Q: Which surface of the target does this binder cover?

A: The target is the bacterial thiamine biosynthesis protein ThiS. The 89-residue minibinder lays its second helix across the target's strands and adjoining loops, covering a hydrophobic patch rimmed by charged residues. The structures are predicted, and every effect on binding comes from calculation rather than experiment.

Q: Here is the target: MIIEVNGEKRQLDQPQVLAEAITHWGYQCALIAVAHNDEFVPRSRYAATPLQDGDRLEIVAPMQGG

And the starting binder: MSDLERIKNALKNLKKDGKIVSSEAVKDGGSITITVEFPDGTVLNLVAQKASKGVKPALATLILDDDITIDDIKAFIMVVYATAKRKAQ

The predicted pose of the binder on its target:
């Protein structure tokens, strides 16, 4: 499936939840902020947020250094 | 800790870390209005509120529930900022 991340398309080989995709792409869940289809996703909900083909993510790392 | 206190603590942390230059959080009826100024001059107007039935929040709206932490509020502010910057140019 195809996910748009920060305006750029990325492939995932199979359906997965946000937490799995974040780990696959090499992010550290404790260090990032995520919006899914224009809705903020708190970290506690990453494992319960399913991704679908055509979904949009904004992923930023504002917590580094803190 | 109240919702307003959690938000004010998140804003203090962002300012301490140099992520924002000024902020204001004010109760407005059943919600909290947040104004944040970033070092590049960007100003965001955000809303934090309890879940409302039948209404899906926009990106600039934080849904407050029992598990929202100070770090979640900081993350919310920063992802809204990053999204606004990317969409503007």
């Amino acid at each position: 499936m195809i996910i748009e991340v920060n305006g750029e398309k990325r492939q995932l080989d199979q359906p997965q939840v946000l937490a799995e995709a974040i780990t696959h792409w090499g992010y550290q869940c404790a260090l990032i902020a995520v919006a899914h289809n224009d809705e903020f996703v708190p970290r506690s909900r990453y494992a319960a947020t399913p991704l679908q083909d055509g979904d949009r993510l904004e992923i930023v790392a504002p917590m580094q250094g803190g | 800790m109240s919702d307003l206190e959690r938000i004010k603590n998140a804003l203090k942390n962002l300012k301490k870390d140099g992520k924002i230059v000024s902020s204001e959080a004010v109760k407005d009826g059943g919600s909290i209005t947040i104004t944040v100024e970033f070092p590049d001059g960007t100003v965001l107007n955000l809303v934090a509120q309890k879940a409302s039935k039948g209404v899906k929040p926009a990106l600039a709206t934080l849904i407050l529930d029992d598990d929202i932490t100070i770090d979640d509020i900081k993350a919310f502010i920063m992802v809204v900022y990053a999204t606004a910057k990317r969409k503007a140019q």

Each trial mutates the best design so far and is kept only if it outperforms it. The first is A75→R/R86→W, both in the binder's second helix. A75 rests on target A33 and F40, while R86 touches target N6 and forms a salt bridge with E58. What happens?

A: It underperforms in silico. R75 hydrogen-bonds to the backbone of target A30 and I32 but sits near the target's positive R43. W86 touches N6 and G7, with no salt bridge. Repulsion and the lost charge pair probably outweigh the added contacts.

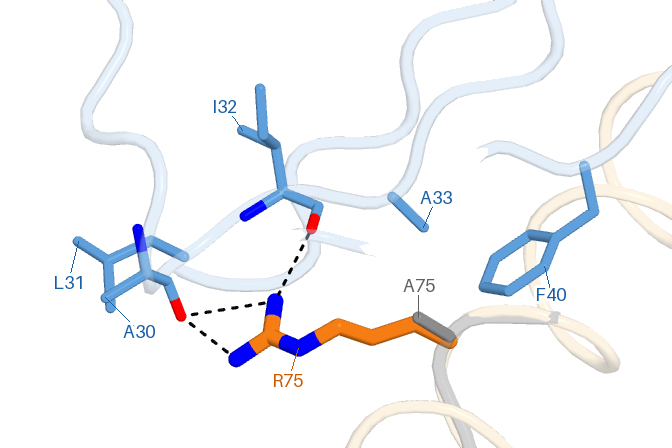
A75→R, with the old side chain gray, the new one orange, and target A30, L31, I32, A33 and F40 blue. These views use one predicted model apiece and draw its polar contacts as dashes; the description keeps to bonds found in a majority of the models.

Q: What about A75→E/R86→K, replacing the same alanine over target F40 and arginine beside target E58?

A: Binding is predicted to be worse. E75 pairs with target R43 and K86 still bridges to E58, but the contact with N6 goes, and binder V79 loses E58. The shorter lysine may be a poor substitute, though neither mutation is tested alone.

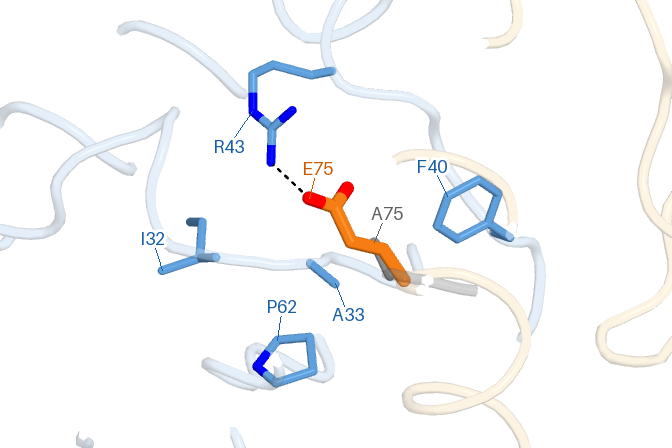
A75→E beside target A33, F40 and R43.

Q: Next is V79→Q/R86→K. Mid-helix V79 lies against target A33, V34, A35, E58 and V60, and R86 against N6 and E58.

A: By the model, this is less likely to bind. Q79 hydrogen-bonds to the backbone of target E58 but leaves V60, and K86 keeps only its salt bridge. A polar amide plausibly suits this hydrophobic spot poorly.

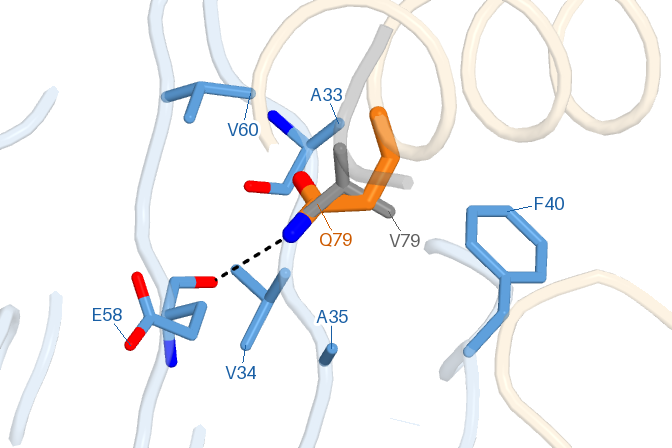
V79→Q among target A33, V34, A35, E58 and V60.

Q: And A75→M/R86→L, at the sites facing target A33 and F40, and N6 and E58?

A: The pair underperforms in silico. M75 reaches on to target P62 and M63, while L86 only grazes E58. The extra hydrophobic contact apparently cannot repay the lost salt bridge.

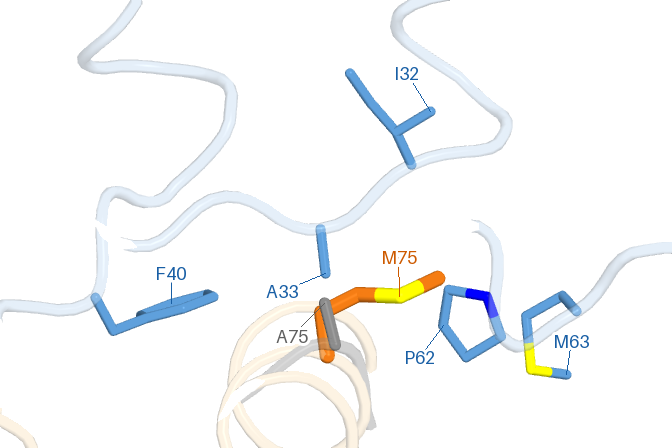
A75→M near target A33, F40, P62 and M63.

Q: Now A58→D/L62→P/A82→L/R86→L. Loop residue A58 brushes target D38, L62 in the fourth strand rests on F40, and helical A82 and R86 meet V60 and E58.

A: It is far less likely to bind, by the model. No reliable bound arrangement emerges, so there are no contacts to interpret. Proline may disrupt the strand, and aspartate could repel target D38.

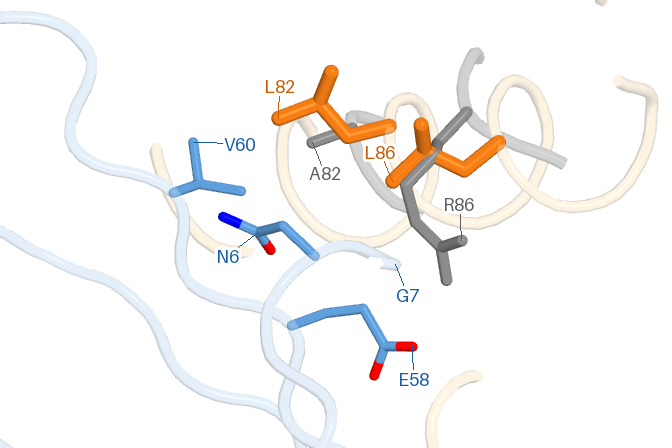
R86→L and A82→L with target N6, G7, E58 and V60.

Q: How does I68→Q/A82→V fare? I68, in a loop, touches target P42, and A82 touches V60.

A: It is predicted to bind worse. V82 still meets V60, but Q68 has no stable partner and binder D72 leaves target F40. Losing the hydrophobic contact with P42 is a plausible cause.

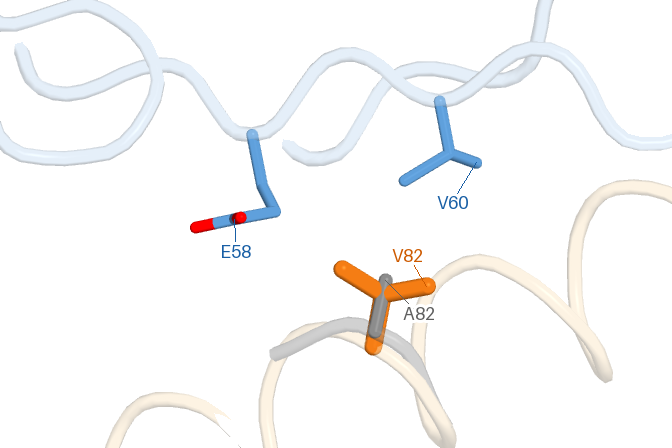
A82→V next to target E58 and V60.

Q: Take A82→Y/K87→R. A82 faces target V60, and K87, near the helix's end, forms a salt bridge with D38.

A: This outperforms the start in silico, and both mutations carry forward. Y82 lies on V60, and R87 bridges to both D38 and E58, despite the target's positive R56 nearby. Arginine's broad charged tip may suit the two acids, and tyrosine may cover V60 more fully, but their shares cannot be separated.

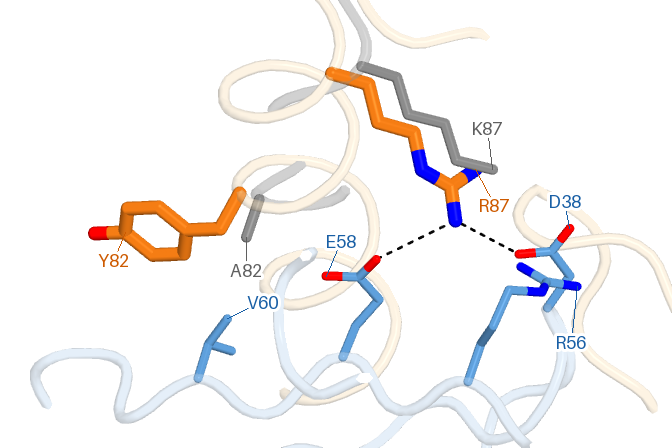
K87→R and A82→Y facing target D38, R56, E58 and V60.

Q: Then L59→N/D65→L/Y82→I/T83→K. In the loops, L59 shares a backbone hydrogen bond with target D38, and D65 pairs with R45. Y82 and T83 touch target V60 and E58.

A: Predicted binding is much worse. K83 gains a bridge to D38 and I82 stays on V60, but N59 loses its hold and L65 meets P42 and R45 without a charge pair. Giving up two loop anchors probably contributes.

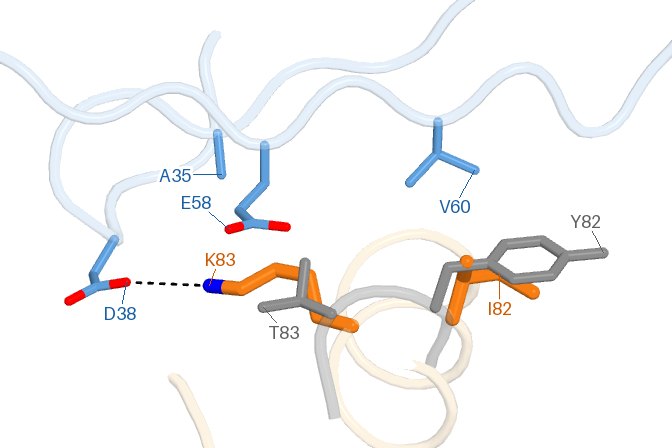
T83→K and Y82→I with target A35, D38, E58 and V60.

Q: What of A51→P/A60→G/I63→K/A75→D? A51 and A60 in loops and I63 in the fourth strand have no lasting target contact, while A75 sits on target A33 and F40.

A: The model finds it more likely to bind, making it the best design so far, with all four kept. K63 forms a salt bridge with target E39, and D75 forms one with R43 while still touching A33 and F40. These matched charges may explain the gain, although P51 and G60, which remain off the target, could affect loop shape.

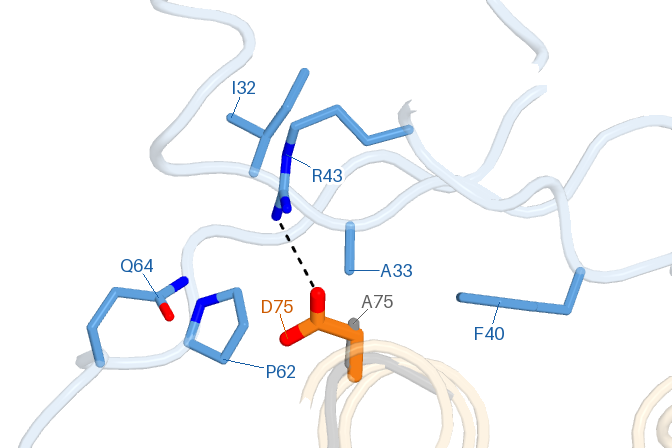
A75→D beside target A33, F40 and R43.

Q: Next, L62→K/D65→E/D72→E/R87→P. L62 touches target F40, helical D72 touches F40 and P42, D65 pairs with R45, and R87 with D38 and E58.

A: It underperforms heavily in silico, and the binder cannot be placed with confidence. Proline removes a positive charge and may distort the helix's end, while lysine seems a poor neighbour for F40.

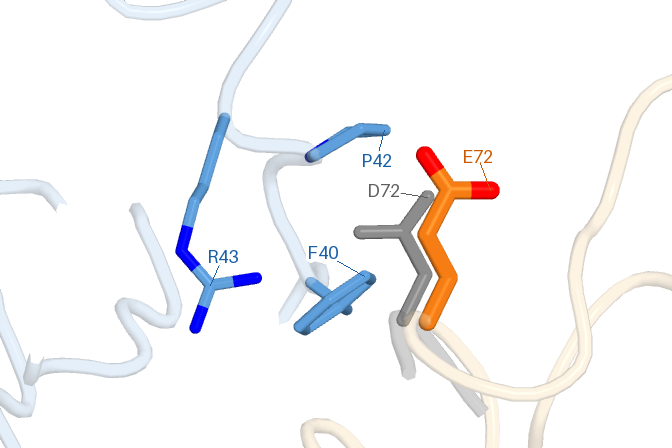
D72→E near target F40, P42 and R43.

Q: And G60→K/K63→P/Y82→E/R87→K? G60 has no regular partner, K63 pairs with target E39, Y82 covers V60, and R87 spans D38 and E58.

A: This is predicted to bind far worse. K60 finds no partner, and P63 and K87 barely reach the target, so three salt bridges vanish. That loss, with E82 putting a charge against hydrophobic V60, likely accounts for the drop.

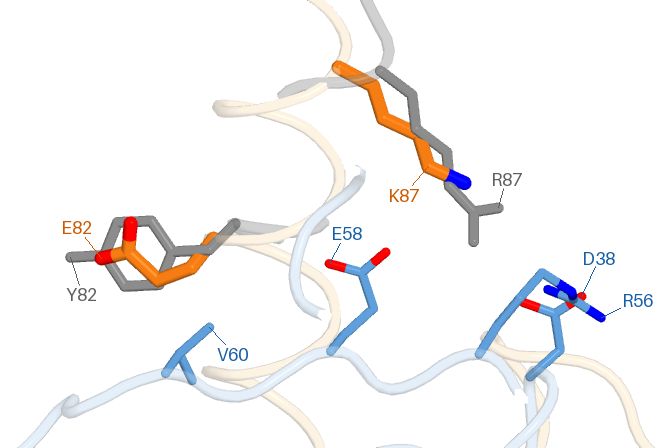
R87→K and Y82→E with target D38, R56, E58 and V60.

Q: Consider D17→G/S23→L/K63→D/R87→K. D17 in the first helix grazes target Q64, S23 in the first strand lacks a partner, and K63 and R87 hold the target's acids.

A: Binding becomes less likely, by the model. G17 and L23 make no stable contact, D63 faces the like-charged E39, and K87 only skims E58. Charge reversal and lysine's shorter reach are the probable costs.

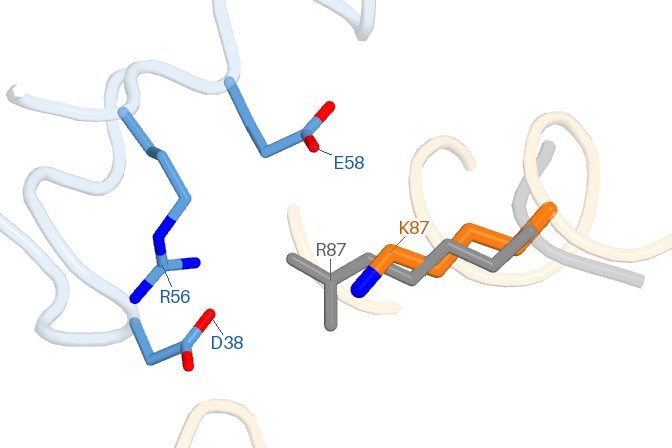
R87→K beside target D38, R56 and E58.

Q: What about K19→L/P57→R/D75→E/R87→N? Loop residues K19 and P57 touch target G66 and E39, D75 pairs with R43, and R87 with D38 and E58.

A: In silico, it underperforms by a wide margin. L19 shifts to target M63, R57 bridges to E39, and E75 keeps the aspartate's partners. N87 lets go of the target, which makes it the leading suspect.

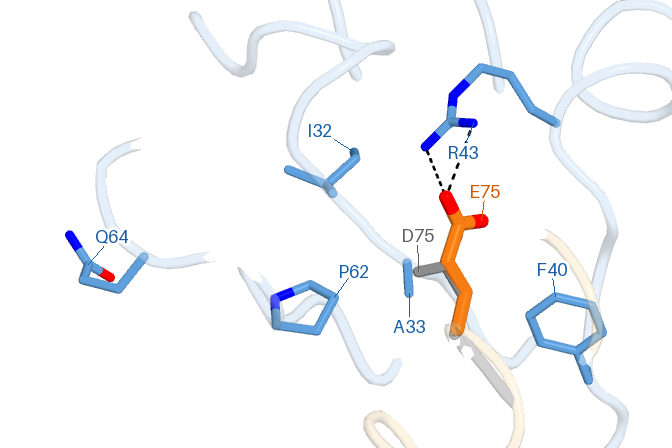
D75→E near target A33, F40 and R43.

Q: Now L62→I/Y82→W, where the present residues rest on target F40 and V60.

A: Predicted binding is about the same, so neither is kept. I62 stays on F40, and W82 extends from V60 to target G65 and G66. Both sites seem to tolerate similar side chains, with no net benefit from the added contacts.

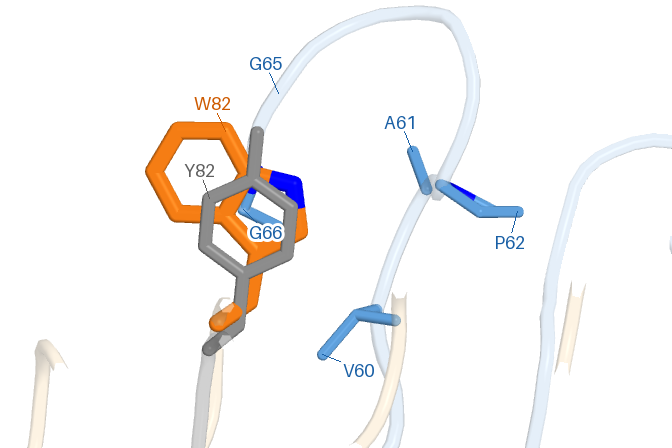
Y82→W with target V60, G65 and G66.

Q: And K19→H/F76→I? K19 touches target G66, and F76, in the second helix, lies against F40.

A: The model makes binding much less likely. H19 merely brushes target M63. I76 still meets F40, but binder L59 loses its hydrogen bond to D38, L62 leaves F40, and I68 leaves P42. The aromatic ring of F76 may brace these neighbours, though the mutation is not isolated.

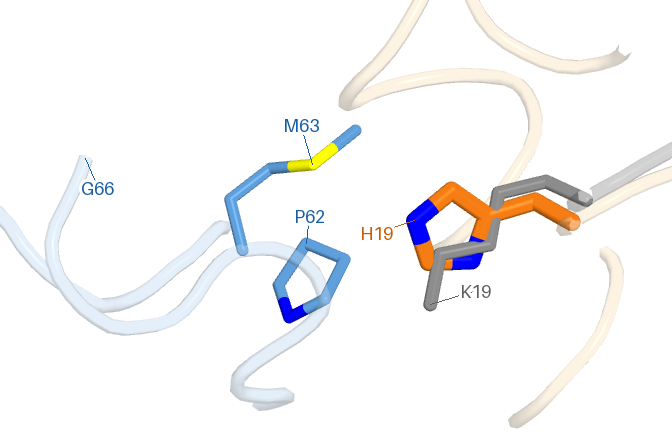
K19→H near target P62, M63 and G66.

Q: Next is L59→G/Y82→W. L59 lies against target D38 and hydrogen-bonds to its backbone, and Y82 covers V60.

A: It is expected to bind worse. W82 stays on V60, G59 hardly reaches D38, and binder R86 loses a hydrogen bond to the backbone of target N6. Since tryptophan appears tolerated alongside L62→I, a loop loosened by glycine is the likelier cause.

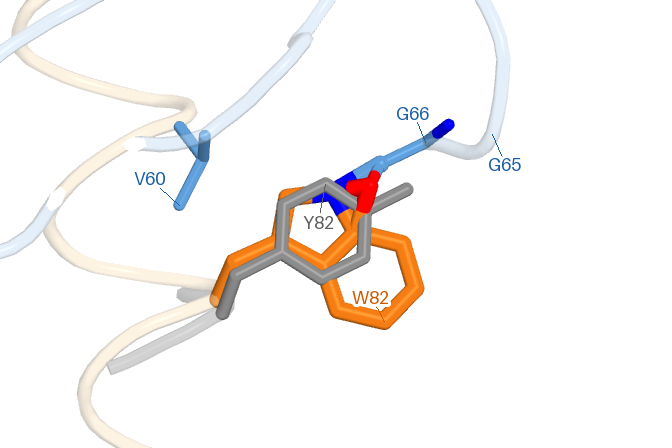
Y82→W beside target V60, G65 and G66.

Q: How about L59→A/L62→Y/D72→N/V79→A? L59 holds target D38, L62 touches F40, D72 touches F40 and P42, and V79 sits on A33 and V60.

A: It underperforms sharply in silico. Y62 keeps F40, but A59, N72 and A79 make only glancing contact, and binder D65 and D67 lose their bridges to target R45. Smaller side chains at 59 and 79 may leave the interface underfilled.

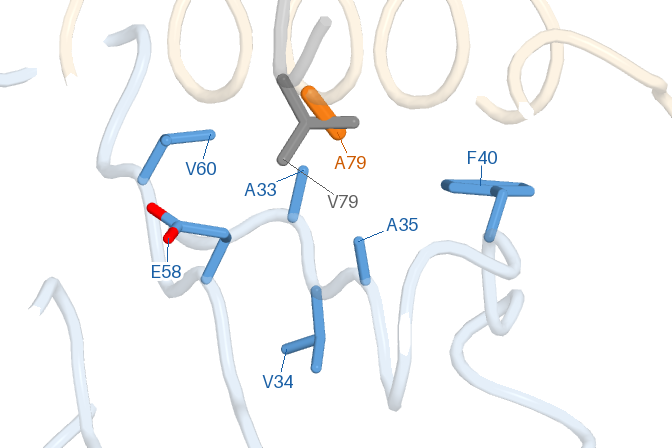
V79→A among target A33, F40 and V60.

Q: Then L59→Y/D67→W/M78→V/Y82→I. L59 holds target D38, loop residue D67 pairs with R45, and helical M78 and Y82 touch target P62 and V60.

A: The prediction is for far worse binding. Each new residue still touches the old partner, but the backbone bond to D38 disappears, as do both bridges to R45 and binder R87's bridge to E58. Hydrophobic contact seemingly cannot replace those polar links.

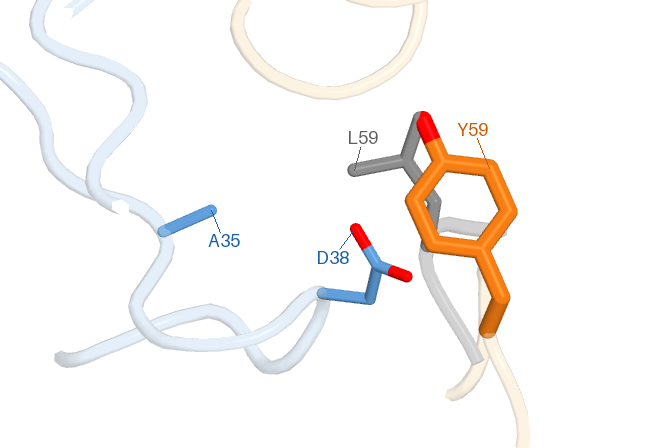
L59→Y next to target A35 and D38.

Q: And K19→R/Y82→M/R86→K/R87→Y? K19 touches target G66, Y82 covers V60, R86 engages N6 and E58, and R87 spans D38 and E58.

A: By the model, it is much less likely to bind. R19 hydrogen-bonds to the backbone of target Q64, M82 spreads over V60, A61 and P62, and K86 retains N6 and E58. Y87 trades two salt bridges for a hydrogen bond to E58, perhaps the main cost.

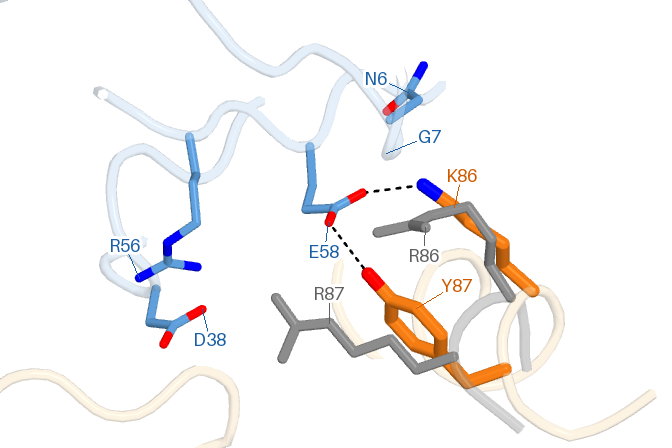
R86→K and R87→Y with target N6, D38, R56 and E58.

Q: Which design is best overall?

A: The one combining A82→Y/K87→R with A51→P/A60→G/I63→K/A75→D. It is predicted to bind far better than the start, with a confidently modelled interface.

Its sequence is: MSDLERIKNALKNLKKDGKIVSSEAVKDGGSITITVEFPDGTVLNLVAQKPSKGVKPALGTLKLDDDITIDDIKDFIMVVYYTAKRRAQ

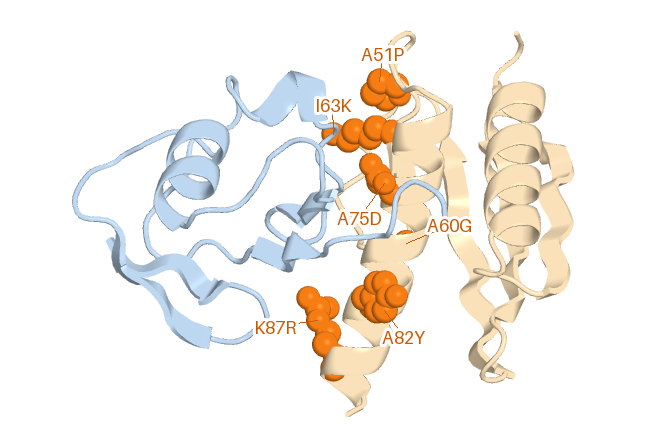
The whole final complex, with the target pale blue, the binder pale orange, and side chains that differ from the start as orange spheres.

Q: So what does this target want from a binder?

A: The predictions favor a hydrophobic centre, with binder L62 and F76 on target F40, V79 on A33 and V60, I68 on P42, and an aromatic residue at 82 over V60. They also favor leucine at 59, where the binder's backbone bonds to target D38.

Around that centre they favor complementary charges: binder K63 for target E39, D75 for R43, D65 and D67 for R45, R86 for E58, and R87 for both D38 and E58. Because the mutations come in groups, each preference is an inference. The predictions argue against proline at binder 62, 63 or 87, a polar or smaller residue at 79, an acid facing target E39, and replacing either arginine at 86 or 87, even with lysine.